Client: The target is a TfoX/Sxy family protein from Xanthomonadales, possibly a single domain: MTQGRASKTNLASEYVAYIADQLSAHREVQVKRFFGGVALLANNIQFAIIMKDTLYFCVHPDNRQHYLDRGMGPFTYQTAKGTVSVQRYYEVPADILEDSEILASWMDIAMVDARQ

The starting nanobody is: QVQLVESGGGSVQAGGSLRLSCAASGQIPDDYARGWFRQAPGKEREGVAALIARLGRTYYADSVKGRFTVSLDNAKNTVYLQMNSLKPEDTALYYCAAFRFDVETGIPTLSDAYWGQGTQVTVSA

In silico complex, binder last:
Amino acid sequence: MTQGRASKTNLASEYVAYIADQLSAHREVQVKRFFGGVALLANNIQFAIIMKDTLYFCVHPDNRQHYLDRGMGPFTYQTAKGTVSVQRYYEVPADILEDSEILASWMDIAMVDARQ
Amino acid sequence: QVQLVESGGGSVQAGGSLRLSCAASGQIPDDYARGWFRQAPGKEREGVAALIARLGRTYYADSVKGRFTVSLDNAKNTVYLQMNSLKPEDTALYYCAAFRFDVETGIPTLSDAYWGQGTQVTVSA
């Protein structure tokens, strides 16, 4: 008889696996877990992070407007001193996650931006 | 050029202890974190412990807190991982790493990380 239900951590693991699988259709993705989140790498370039079940791509300042135009913002979190805004990483819009060709294009741009 | 060389891996029964060492050749920038990742077969590489010497701050995965201790000997340019109360789930290839860690944002940058070749730790029940 099956015991218990999947934990909340299993749901987070399922999101990471889903995202890695979607991106791996384009390039091999390495997943490295760190203390507060997940780093995603392709060709040893960290182009993305996953924080709180949300995918963020690395964005050079020259490309930030493309994210802002879609209503996307940087990864943020709360501290005792206030909100920390991580300007290097912007949320990937949900609609491009559903389009494999557009997602692949955004991933390639993020890889270029991560090298800058 | 920086090279990282791990040592101290081996086989031990559950409840036992091991101490891993990672000697670095060359200079590692003092704003880099020094630490350990591990990878079990079929799993992603995961952070185990890290130390930022300039700030005196350490970080641990929840699964190892209270059992593992990371430390640095600056004179020997060597980082250590003391592993106590070992469990079979600690079985993995352990990699020494040096990487940028943005303490203001909490985000590591692993793109330019230095990695060792790994040392095997096997914990039998």

Where do they meet?

Consultant: Numbering each chain sequentially, the binder's framework lies along the target's V31 to R33, and CDR2 covers target F35. CDR3 reaches target F34, Q46, F75, Y77 and V86. All structures and binding outcomes here are computed predictions, not measurements.

Client: What happens in the first trial, D30→S with A50→Y?

Consultant: The pair is expected to help and becomes the template. Binder position 30, in CDR1, has no steady contact either way. In CDR2, tyrosine rests on target F35 as alanine does, and binder A61 joins in. Extra cover for that ring may matter, but neither swap is tested alone.

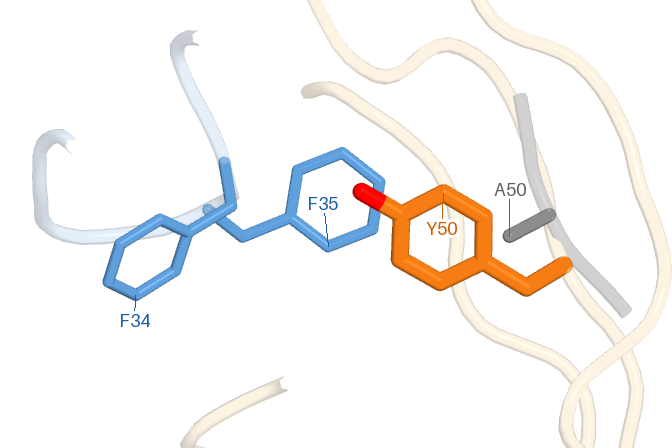
A50→Y beside target F34 and F35, with the old side chain gray, the new orange and target residues blue. Each close-up shows one of several predicted models, with close polar atoms joined by dashes; the discussion ignores those that don't recur across predictions.

Client: And G106→N, in CDR3?

Consultant: It is predicted to be advantageous, so it is carried forward. Both residues only graze target Y77, leaving the gain unexplained by contacts. Asparagine might restrain a loop that glycine leaves flexible.

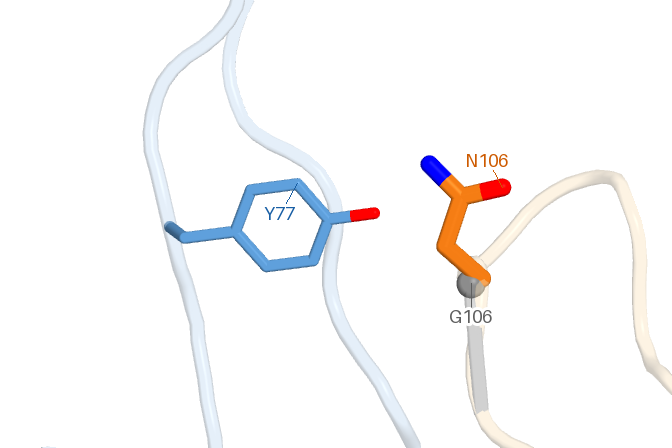
G106→N near target Y77.

Client: What about its neighbor, T105→F?

Consultant: That is expected to hurt badly. The template's threonine lies against target V84 and V86, with a backbone hydrogen bond to target Y77. Phenylalanine keeps the bond and V86 but loses V84, while binder I107 comes off V86. The ring is probably too bulky here.

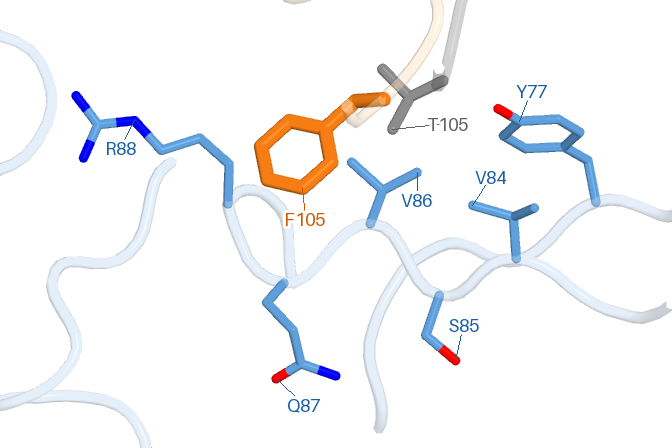
T105→F with target Y77 and V84 to R88.

Client: How does T109→D fare?

Consultant: By the model, this variant is much less likely to bind. Either residue merely brushes target Q46. Elsewhere in CDR3, T105 trades target V84 for packing on Y77, and I107 reaches target I49, so the effect may be an indirect shift of the loop.

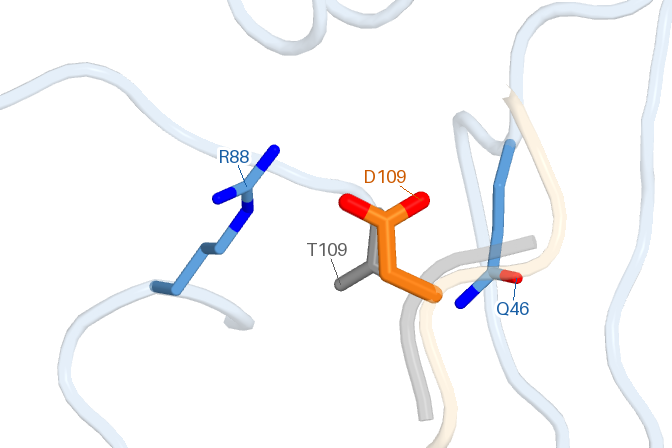
T109→D near target Q46 and R88.

Client: Y50→L together with N106→Y?

Consultant: They are predicted to be very damaging. Leucine still covers target F35, while the new tyrosine meets target M1 instead of skimming Y77. Binder E104 gains a backbone hydrogen bond to target Y77, and T105 loses target V84. The blame cannot be divided.

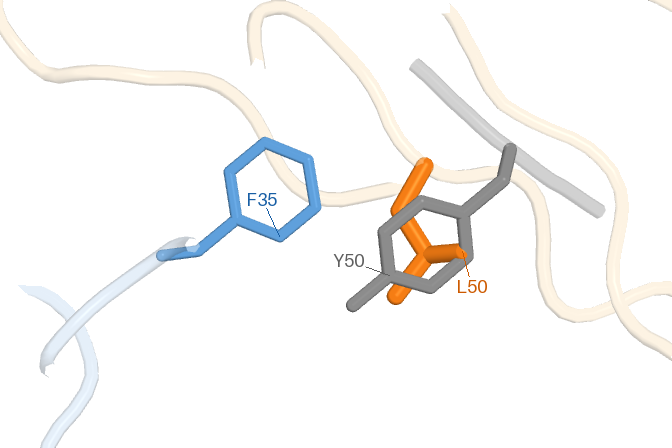
Y50→L against target F35.

Client: Suppose we combine Y50→S, N106→W and L110→S?

Consultant: Expect a far weaker binder, with no reliable predicted pose. In the template, Y50 covers target F35, N106 grazes target Y77, and L110 in CDR3 leans on target K32 while its backbone bonds to target Q46. Two small polar replacements may strip away useful packing, though no swap is isolated.

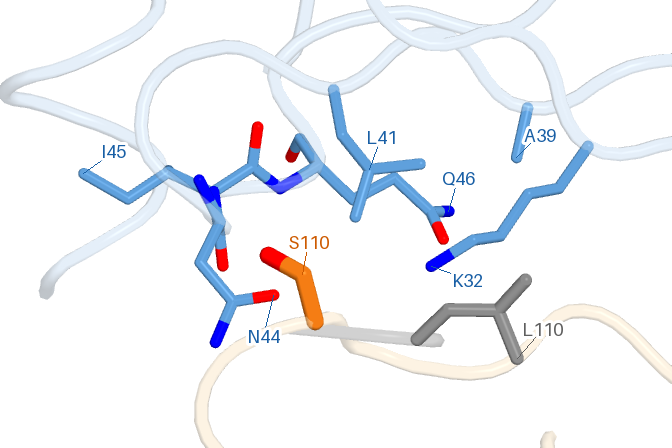
L110→S laid onto the earlier design's pose, with target K32, A39, L41 and N44 to Q46.

Client: And L110→D alone?

Consultant: It is expected to reduce affinity sharply, and again the model cannot place the binder with confidence. Aspartate might seem a natural partner for target K32, but lysine also has a long hydrocarbon stem. Leucine probably packs on that, which a short, charged side chain does poorly.

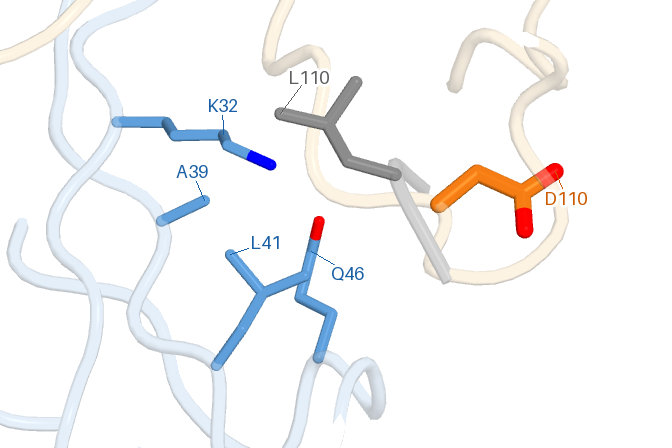
L110→D laid onto the earlier design's pose, with target K32, A39, L41 and Q46.

Client: What comes of Y50→A, T109→D and S111→T?

Consultant: Together they are expected to enhance affinity, and they form the new template. In CDR3, T111 keeps serine's hydrogen bond to the backbone of target Q46 and adds packing on target I45, plausibly through its extra methyl. A50 still touches target F35, though binder A61 lets go, and D109 only brushes Q46. No swap earns sole credit, and since T109→D alone is predicted to hurt, its effect may depend on context.

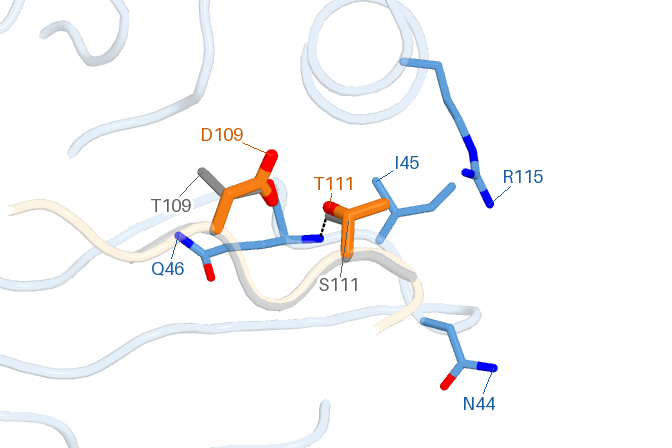
S111→T and T109→D with target N44, I45, Q46 and R115.

Client: What if we revert with N106→G and D109→T?

Consultant: The result is expected to be a weaker binder. Their glancing contacts with target Y77 and Q46, respectively, are unchanged, but binder T105 loses target V84. That fits an indirect role for N106, although D109 changes too.

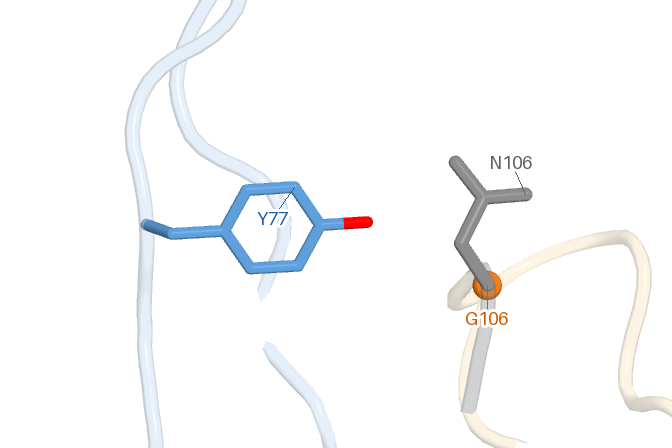
N106→G near target Y77.

Client: How about P108→I with T111→I?

Consultant: The pair is predicted to be severely damaging, and no dependable pose emerges. The template's P108 sits on target F34 and bonds through its backbone to target Q46. Isoleucine there gives up proline's rigidity, and at 111 it lacks the hydroxyl that can bond to Q46's backbone. Either loss could be responsible.

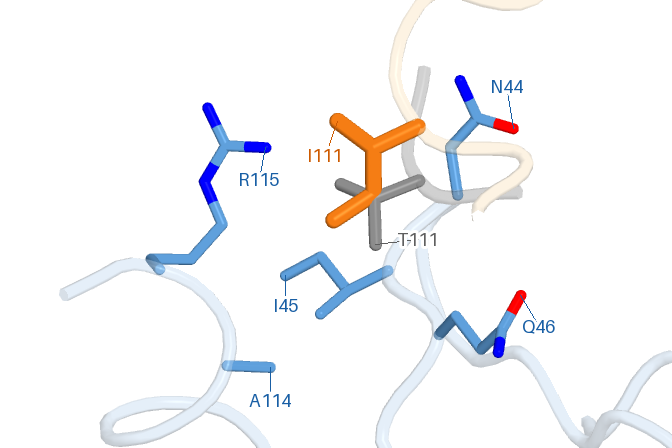
T111→I with target N44, I45, Q46, A114 and R115.

Client: And L110→N with D112→W?

Consultant: Binding becomes far less likely, by the model, and the pose is uncertain. Binder D112, in CDR3, pairs backbone to backbone with target N44 and forms a salt bridge with target R115. Tryptophan cannot supply that charge, and asparagine puts a polar group where leucine meets target K32. Both may contribute.

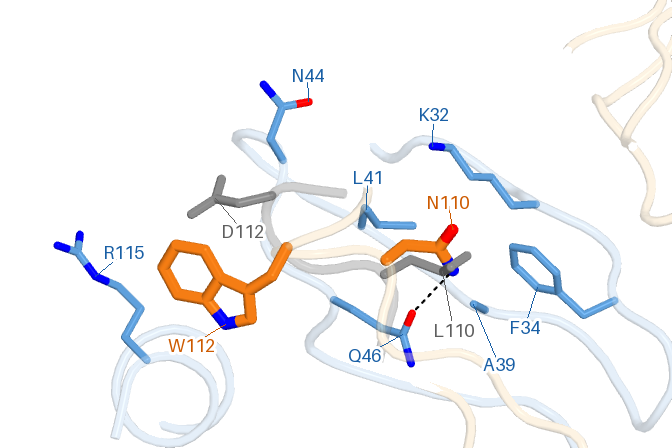
L110→N and D112→W with target K32, F34, A39, L41, N44, Q46 and R115.

Client: What about N106→G with L110→F?

Consultant: This is expected to hurt. Phenylalanine keeps leucine's contacts with target K32 and Q46 and extends to target F34, A39 and L41. Glycine still grazes target Y77, while binder I107 gains target I49 and T105 loses target V84. Broader contact brings no net gain, but removing N106 could explain the decline.

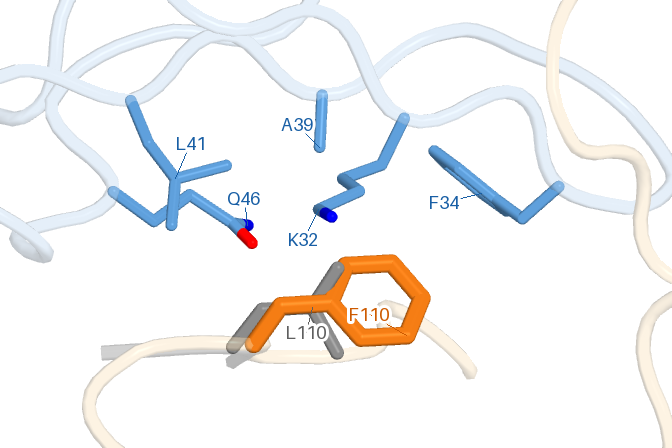
L110→F among target K32, F34, A39, L41 and Q46.

Client: A50→P with D109→Y?

Consultant: They are expected to reduce affinity greatly. Proline maintains the contact with target F35. Tyrosine lies against target Q46, which aspartate hardly reaches, and hydrogen bonds to the backbone of target A114. These contacts don't explain the drop, though proline might distort the binder's strand.

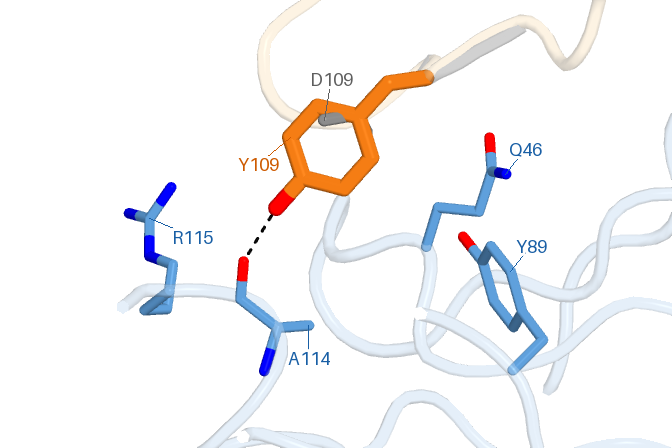
D109→Y with target Q46, Y89, A114 and R115.

Client: How do T105→A and D109→L do?

Consultant: The model makes this variant less likely to bind. Alanine keeps target V86 but loses V84 and the backbone bond to Y77, which binder E104 takes up. Leucine settles on target Q46, and binder I107 moves from target V86 to F34 and I49. Alanine may be too small to hold the loop, though the swaps are not separated.

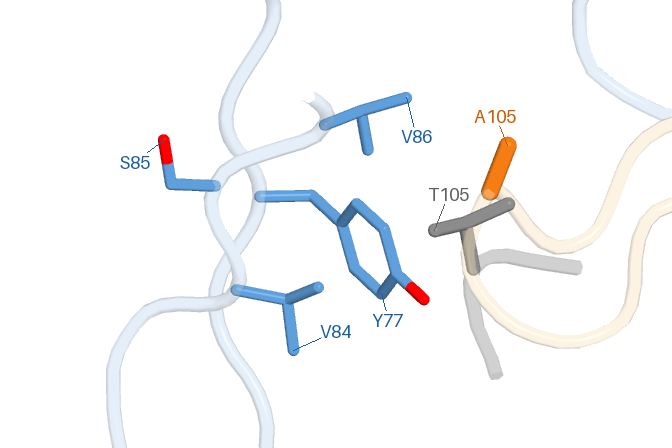
T105→A with target Y77, V84, S85 and V86.

Client: And T105→L alone?

Consultant: It is predicted to be highly damaging. Leucine preserves the backbone bond to target Y77 and the packing on V86, but exchanges V84 for R88. Taken with phenylalanine and alanine, this suggests that threonine's compact, branched shape suits the spot.

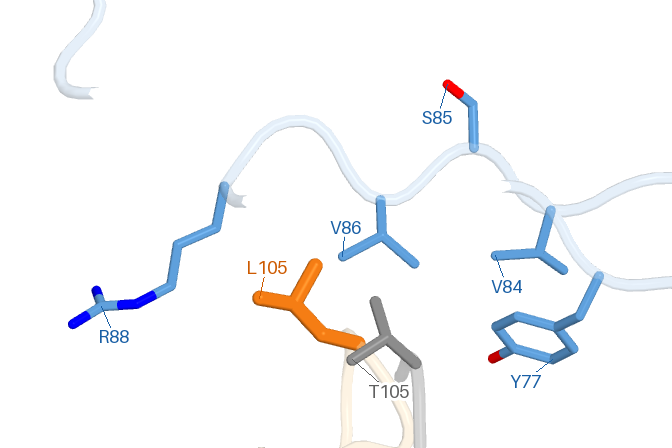
T105→L with target Y77, V84, S85, V86 and R88.

Client: Which design comes out best overall?

Consultant: The template from the eighth trial, carrying D30→S, G106→N, T109→D and S111→T, with alanine back at 50. It has a confidently modelled interface and is expected to be a much stronger binder than the start: QVQLVESGGGSVQAGGSLRLSCAASGQIPSDYARGWFRQAPGKEREGVAALIARLGRTYYADSVKGRFTVSLDNAKNTVYLQMNSLKPEDTALYYCAAFRFDVETNIPDLTDAYWGQGTQVTVSA

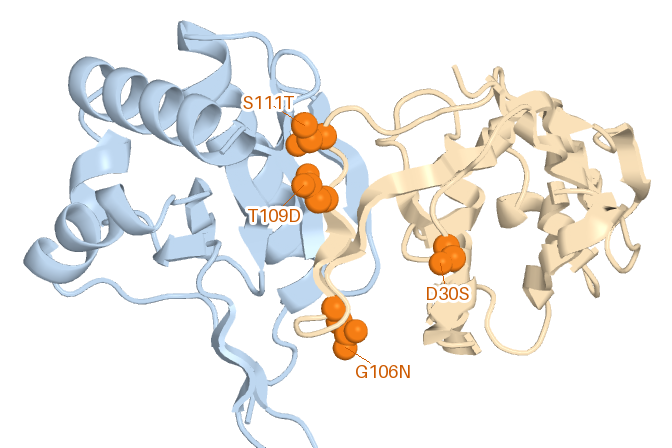
The final complex, target pale blue and binder pale orange, with side chains that differ from the start as orange spheres.

Client: So what does this target want from a binder?

Consultant: The predictions favor a closely fitted CDR3. That means compact T105 on target V84 and V86, hydrophobic I107 on target F75 and V86, rigid P108 on target F34, and nonpolar L110 on target K32. They also favor T111, which offers target I45 a methyl and Q46 a hydrogen bond, and acidic D112 opposite target R115. Asparagine is preferred to glycine at 106, despite little direct contact, while aspartate at 109 depends on context.

Outside CDR3, the best model keeps binder A50 and Y59 on target F35. Framework R45 and G47 bond to the backbone of target R33, binder E44 forms a salt bridge with it, and W115 rests on target K32. Of these, only 50 is varied, and I107 is also untested.

The clearest things to avoid are bulk at 105 and aspartate at 110. Other polar residues at 110, and replacing P108 or D112, look unfavorable too, though only tried in combinations. Extra contacts alone are no sign of better predicted binding.